The binder covers a surface made mostly of strands and loops, where hydrophobic side chains lie among charged ones, on a polymer-forming cytoskeletal protein from Gemmatimonadota. The binder is a nanobody, numbered sequentially along its chain. Every statement about binding comes from a prediction, and the structures too are computed rather than measured.

Target sequence: MAIFSNTPREPEANQMRRRTDHTSLSIIAKDLTVTGDLETEGVVKIEGKVKGVIRAKTQALIAPGALVQGDVHTAEAVVGGRVEGNIHATDRVEVQATAEVQGDVFTRRVVVLEGGSVNGSIKMESARDPKAVPKPEPKPVPELGPKG

Starting nanobody: EVQLVESGGGLVQPGGSLRLSCAASGVTSSSNLMGWFRQAPGKGREFVATHLRLGTDGRTNYADSVKGRFTISRDNAGNSVYLQMNSLRAEDTAVYYCLFVGLPGRDNPDWPNYWGQGTQVTVSS

Here is the predicted structure of the unmutated complex.
Amino acid sequence: MAIFSNTPREPEANQMRRRTDHTSLSIIAKDLTVTGDLETEGVVKIEGKVKGVIRAKTQALIAPGALVQGDVHTAEAVVGGRVEGNIHATDRVEVQATAEVQGDVFTRRVVVLEGGSVNGSIKMESARDPKAVPKPEPKPVPELGPKG
Amino acid sequence: EVQLVESGGGLVQPGGSLRLSCAASGVTSSSNLMGWFRQAPGKGREFVATHLRLGTDGRTNYADSVKGRFTISRDNAGNSVYLQMNSLRAEDTAVYYCLFVGLPGRDNPDWPNYWGQGTQVTVSS
């Protein structure tokens, strides 16, 4: 069910999105609840509640206090609030201390800061470093505390 | 609190270049998103480019309309972000706003947004 991409100032298709007086960083404000899917070619920041799928081509920022009930698809996700659904981030996911993820995380890199939680599986790309050149840069941990 | 000062706007002919700068002061976290958005007369504010820094990693992203002509970069030591704008066109005329979104991790449960006051870019022959 494709809904409109982010706050369309394009008009006519969906007038509701543009909160408008705001910014083109798509911010779902703290007192807003959206039921439906969100799609943007840029960044979305969720401060309120979304019941539906989020597709943000570059970054999805799920702020503390926010609730997403549905899946998130993005390149990078930074989670400080609650996600009830799966997160698919092609590049990386950071779960910060205030965050709770109830669902699976699919990504190439993940960081879970102390205090954050993921109640589900974390599935990382099997090509953890394609070069396998073991030049181990020292190291850090191979897997669970990626660098970044 | 974070304060943002933008500079570098001005009047330029089509095909010309400008470099915008945005200096952030008061930054207390090493993770943050900075970027540029623009608002042309009579239109809403639209995404131009972002640089998301998480720890020491940074990634850049661009709107399709500016990809290949604009480059965002960041001075890690000073929390400044820059937008090099080449091959400027009339449709790039807009007020350009710097954005900062703090991502403090465990130290602060809020992720604040701050916007600069904007700097005008006018591309006119």
């Amino acid at each position: 069910m494709a809904i409109f991409s982010n706050t369309p100032r394009e008009p006519e298709a969906n007038q509701m999105r543009r909160r408008t007086d705001h910014t083109s960083l798509s911010i779902i404000a703290k007192d807003l609840t959206v039921t439906g899917d969100l799609e943007t070619e840029g960044v979305v920041k969720i401060e309120g509640k979304v019941k539906g799928v989020i597709r943000a081509k570059t970054q999805a920022l799920i702020a503390p206090g926010a609730l997403v009930q549905g899946d998130v698809h993005t390149a990078e996700a930074v989670v400080g609030g609650r996600v009830e659904g799966n997160i698919h981030a092609t590049d990386r996911v950071e779960v910060q201390a205030t965050a709770e993820v109830q669902g699976d995380v699919f990504t190439r890199r993940v960081v879970v800061l102390e205090g954050g939680s993921v109640n589900g599986s974390i599935k990382m790309e099997s090509a953890r470093d394609p070069k396998a050149v073991p030049k181990p840069e020292p190291k850090p941990v191979p897997e669970l505390g990626p660098k970044g | 609190e974070v304060q943002l000062v933008e500079s570098g706007g001005g009047l330029v002919q089509p095909g010309g270049s400008l470099r915008l700068s945005c200096a952030a002061s008061g930054v207390t976290s090493s993770s943050n998103l900075m970027g540029w958005f623009r608002q042309a007369p009579g239109k809403g504010r639209e995404f131009v480019a972002t640089h998301l820094r998480l720890g020491t990693d940074g990634r850049t992203n661009y709107a399709d309309s500016v990809k290949g002509r604009f480059t965002i970069s960041r001075d890690n030591a000073g929390n400044s972000v820059y937008l090099q704008m080449n091959s400027l066109r009339a449709e790039d005329t807009a007020v350009y706003y710097c954005l900062f979104v703090g991502l403090p991790g465990r130290d602060n449960p809020d992720w604040p947004n701050y916007w600069g006051q904007g700097t005008q870019v006018t591309v006119s022959s």

At the start, the binder's CDR3 lays W111 against target L61 to P64 and V78 to G80. In CDR2, L54 rests on target V78, R92 and E94, while D57 forms salt bridges with target R92 and R109. Each round mutates the parent sequence, the best design so far, and is compared with it.

Round 1 makes G58->R, L99->N, V101->M and N113->G, a variant to drop: it is predicted to bind far worse. In the parent, L99 touches target L25, V101 and N113 meet target K45, and G58 has no steady partner. The variant cannot be placed reliably, so no single mutation can be blamed.

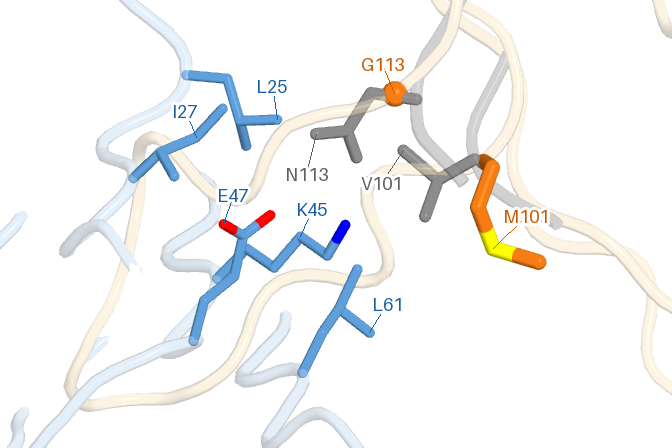
V101->M and N113->G laid onto the parent's pose near target L25, K45 and L61, with old side chains gray, new ones orange and target residues blue. The close-ups each come from a single predicted structure, whose polar contacts are dashed; the discussion ignores those that don't recur across predictions.

Round 2 pairs D110->F with W111->F, which according to the structural model greatly decreases binding. D110 only grazes target P64, but W111 fills a broad patch and hydrogen-bonds to target K45 and Q96. No dependable binding mode emerges. The smaller ring may fill the patch poorly, though the lost charge at 110 could also matter.

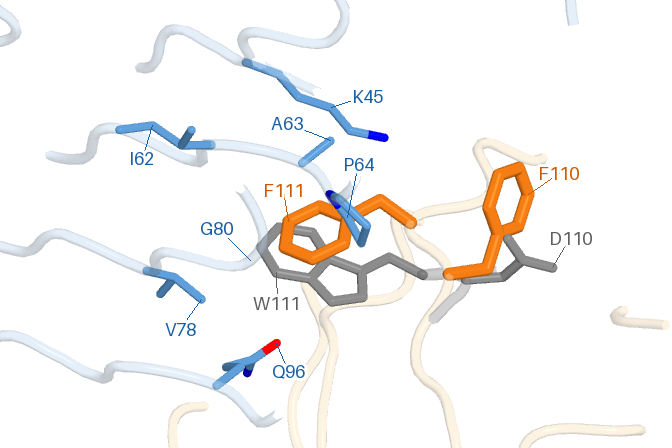
W111->F and D110->F near target K45, P64, V78 and Q96.

Round 3 brings D57->Q, V101->D, L103->N and N113->M, and the thing to know is that they sharply weaken the predicted interaction. The variant's placement is uncertain. It gives up the charge that pairs with target R92 and R109, hydrophobic side chains against target K45 and V78, and the amide that bonds to K45. Any of these could contribute.

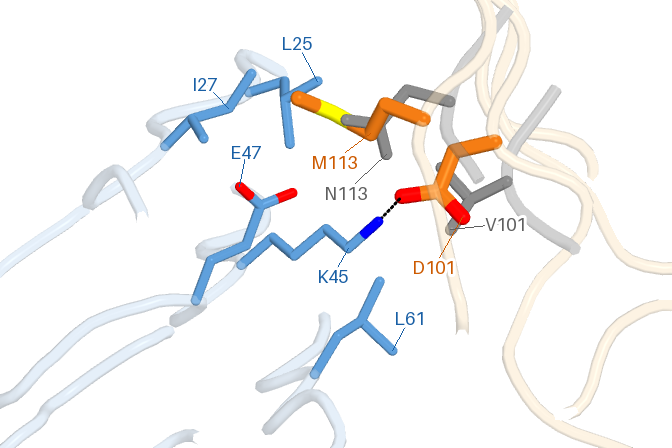
N113->M and V101->D near target K45, E47 and L61.

In round 4, S31->N, V101->I, G102->S and P104->S appear to leave the modelled binder no better or worse at binding. In a shifted pose, I101 keeps the valine's contact with target K45 and also reaches target L61. N31 brushes target E94 and Q96, and neither serine has a steady partner. The parent sequence stays.

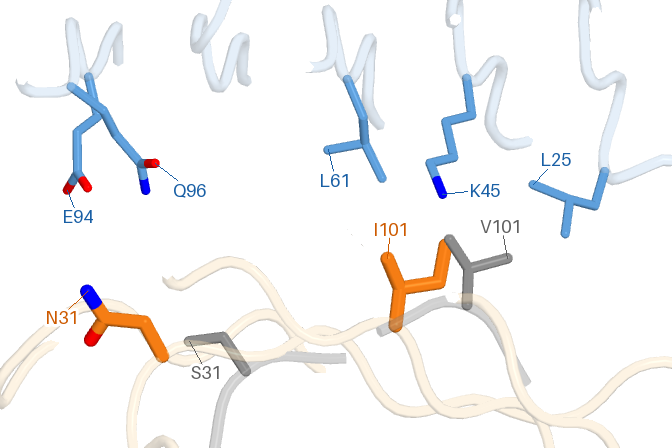
V101->I and S31->N near target K45, L61, E94 and Q96.

Round 5 combines R53->L and V101->I, a keeper that is predicted to bind better and becomes the parent sequence. Binder position 101 trades target K45 for L61, a natural partner for a longer hydrophobic side chain. Position 53 has no steady contact before or after, but binder N61 gains a hydrogen bond to target E76 and binder L52 leaves target Q59. Since I101 also appears in the neutral round 4, it cannot take the credit alone.

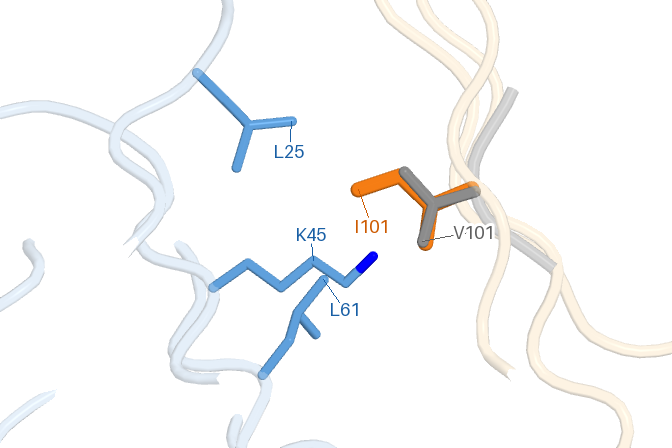
V101->I near target L25, K45 and L61.

Round 6 tries R106->H and W111->V, which greatly decrease binding in the structural model. R106 had rested on target A97, and W111 on the patch around target L61, P64 and V78. The variant finds no reliable placement. As in round 2, shrinking the tryptophan is a likely cause, though again a second mutation accompanies it.

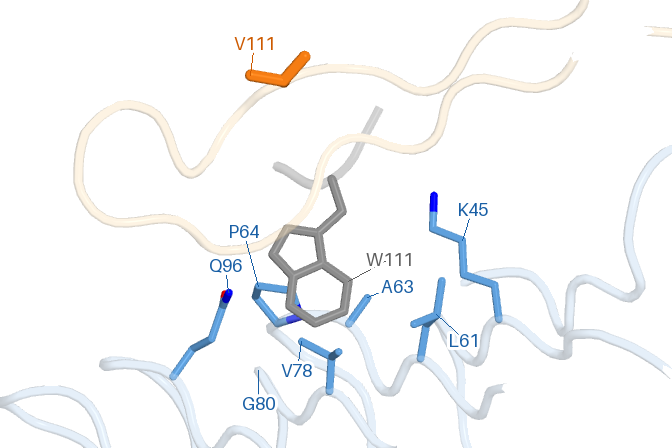
W111->V laid onto the parent's pose near target L61, P64, V78 and G80.

Round 7 makes L54->Y and D57->S, which markedly weaken the predicted interaction. The binder shifts, and the tyrosine keeps only target R92, losing the leucine's contacts with V78 and E94. The short, neutral serine loses the salt bridges to target R92 and R109 and the backbone hydrogen bond to R92.

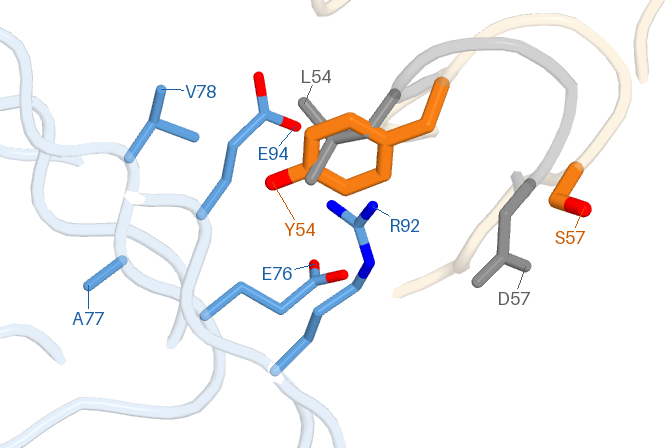
L54->Y and D57->S near target V78, R92 and E94, with the old binder laid onto the new pose.

In round 8, L53->P and L103->F appear to leave the modelled binder much worse at binding. F103 settles against target L61 and V78, where leucine only skimmed V78 and Q96, and position 53 still has no steady partner. However, the binder moves, breaking its D57 salt bridge to target R92 and its N61 hydrogen bond to target E76. Proline may distort CDR2, or the larger ring may displace the binder.

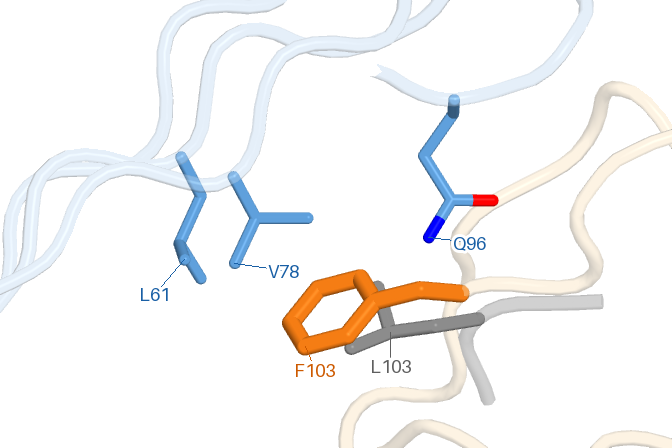
L103->F near target L61, V78 and Q96.

Round 9 is N113->D alone, a keeper with better predicted binding and the new parent sequence. The hydrogen bond to target K45 becomes a salt bridge, with almost no change in side-chain shape. That attraction seems to outweigh the like charge of nearby target E47.

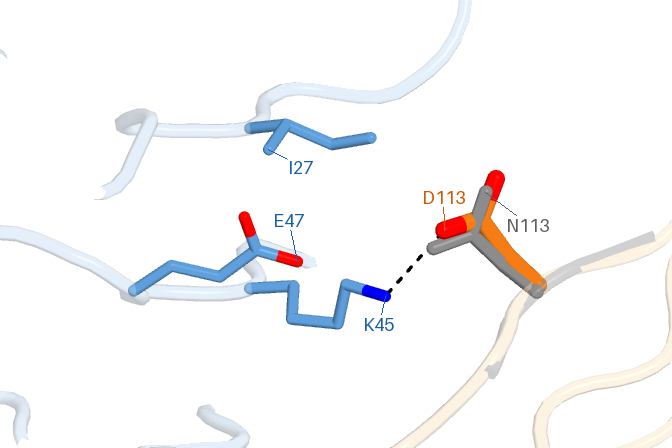
N113->D near target I27, K45 and E47.

Round 10 introduces L52->F and R59->Y, which according to the model greatly decrease binding. Y59 keeps the arginine's contacts with target E76 and R92, removes a positive charge near target R92 and R109, and hydrogen-bonds to R109. But the binder shifts, and F52 lies on target V78 instead of E76. Binder L54 loses V78, and the bonds from binder positions 52 and 57 to R92 disappear, which probably costs more than the tyrosine gains.

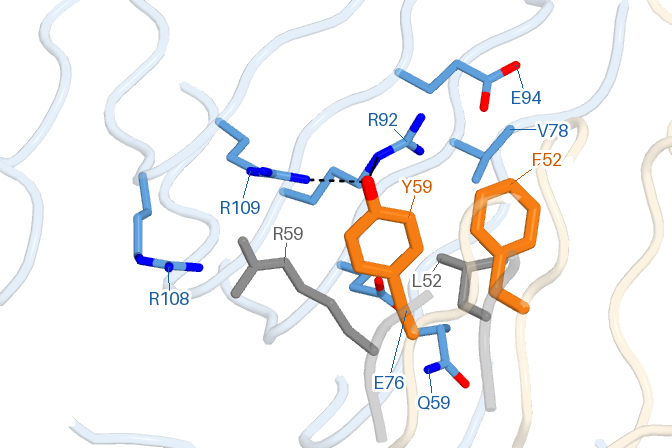
R59->Y and L52->F near target E76, V78, R92 and R109.

Round 11 makes L54->M and P109->W, and the predicted interaction weakens severely. Methionine still reaches target R92 and E94 but misses V78, and binder L52 and D57 lose their backbone hydrogen bonds to R92. Tryptophan, like the proline before it, only grazes target P64. The losses cluster in CDR2, suggesting that branched leucine seats this loop better.

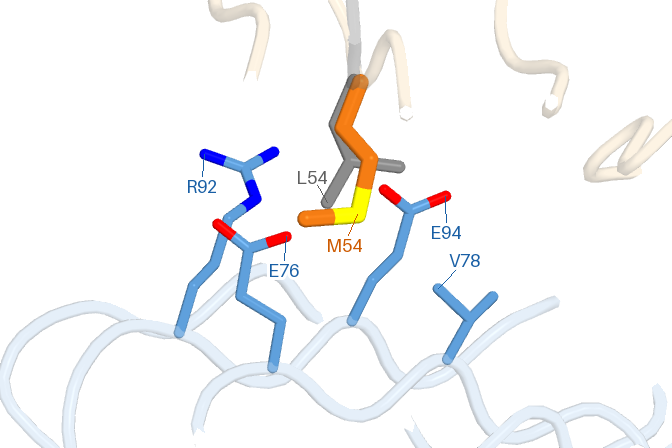
L54->M near target V78, R92 and E94.

In round 12, L52->F, L54->F, D57->S and P112->N appear to leave the modelled binder far worse at binding. CDR2 leaves the site around target R92 altogether. F52 lands on target T23 to L25, F54 on target T23, V43 and T58, and S57 bonds to the backbone of target D21. Binder position 112 stays in light contact with target K45. The new contacts apparently do not make up for the abandoned site.

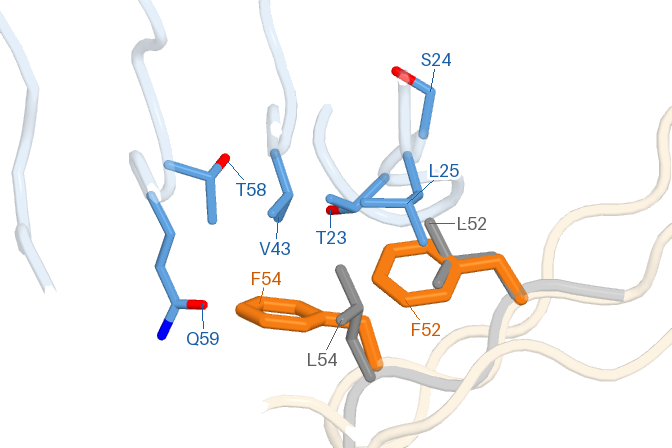
L54->F and L52->F near target T23, L25, V43 and T58, with the old binder laid onto the new pose.

Round 13 makes G102->D, R106->G, N108->S and D110->E, a keeper that is predicted to bind better and becomes the parent sequence. E110 preserves the aspartate's salt bridge to target K30, S108 brushes target P64 and T98, and position 102 remains without a steady partner. G106 gives up a salt bridge to target E114 and only skims A97 and T98. These contacts do not explain the gain.

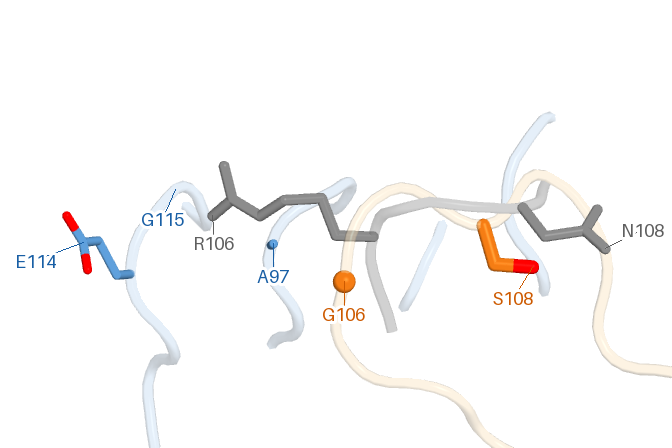
R106->G and N108->S near target A97 and E114.

Round 14 tests D113->N, which according to the model decreases binding. The salt bridge to target K45 reverts to a hydrogen bond, and binder L99 loses target L25. This mirrors round 9 and supports a negative charge here, even beside target E47.

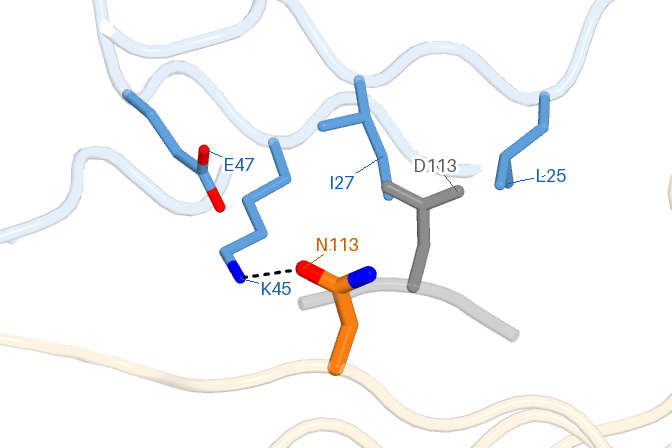
D113->N near target L25, K45 and E47.

Round 15 is G58->T, which greatly weakens the predicted interaction. Glycine only grazes target R92, and threonine has no steady contact. Yet binder L52 and D57 lose their backbone hydrogen bonds to R92, and binder R45 loses its contact with target S24. Glycine probably allows a loop shape that larger residues disfavor, which would also fit G58->R in round 1.

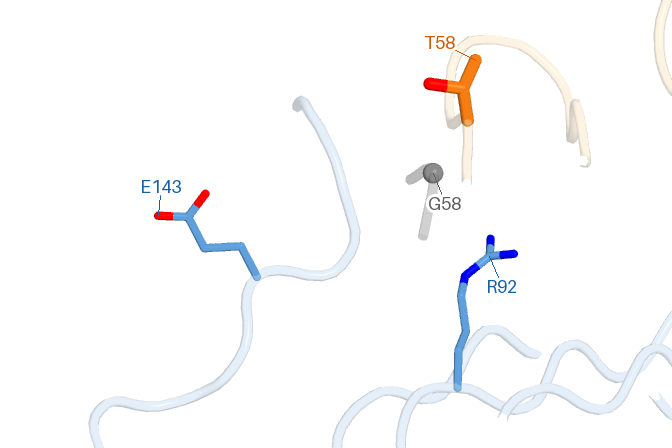
G58->T near target R92 and E143.

The best design is the round 13 variant, with a confidently modelled interface and far better predicted binding than the start. It carries R53->L, V101->I, G102->D, R106->G, N108->S, D110->E and N113->D.

Final nanobody: EVQLVESGGGLVQPGGSLRLSCAASGVTSSSNLMGWFRQAPGKGREFVATHLLLGTDGRTNYADSVKGRFTISRDNAGNSVYLQMNSLRAEDTAVYYCLFIDLPGGDSPEWPDYWGQGTQVTVSS

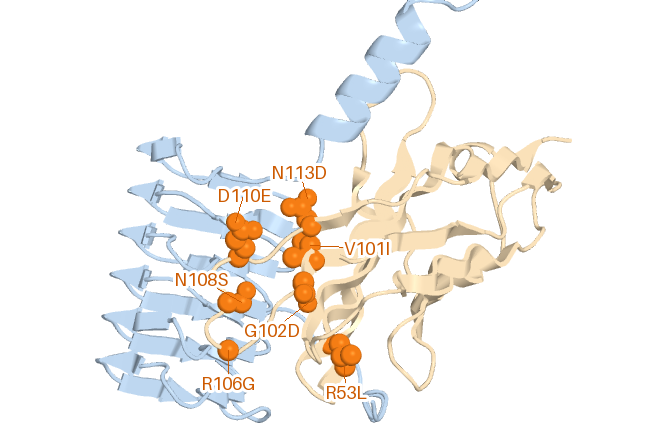
The final complex, with the target pale blue, the binder pale orange and the side chains that differ from the start as orange spheres.

The predictions favor tryptophan at binder position 111 to fill the patch around target L61, P64 and V78, with hydrophobic I101 against target L61 and L99 against target L25. They favor acidic side chains facing the target's basic ones: D113 for K45, E110 for K30, and D57 for R92 and R109. The evidence is clearest at 113. In CDR2, they favor leucines at 52 and 54 and glycine at 58, which appear to hold the loop against target R92.

The changes to avoid, by the same predictions, are shrinking W111, neutralizing D57 or D113, putting aromatic rings at 52 or 54, and adding a side chain at 58. Only the changes at 58 and 113 are tested alone, so the rest is inferred from combinations.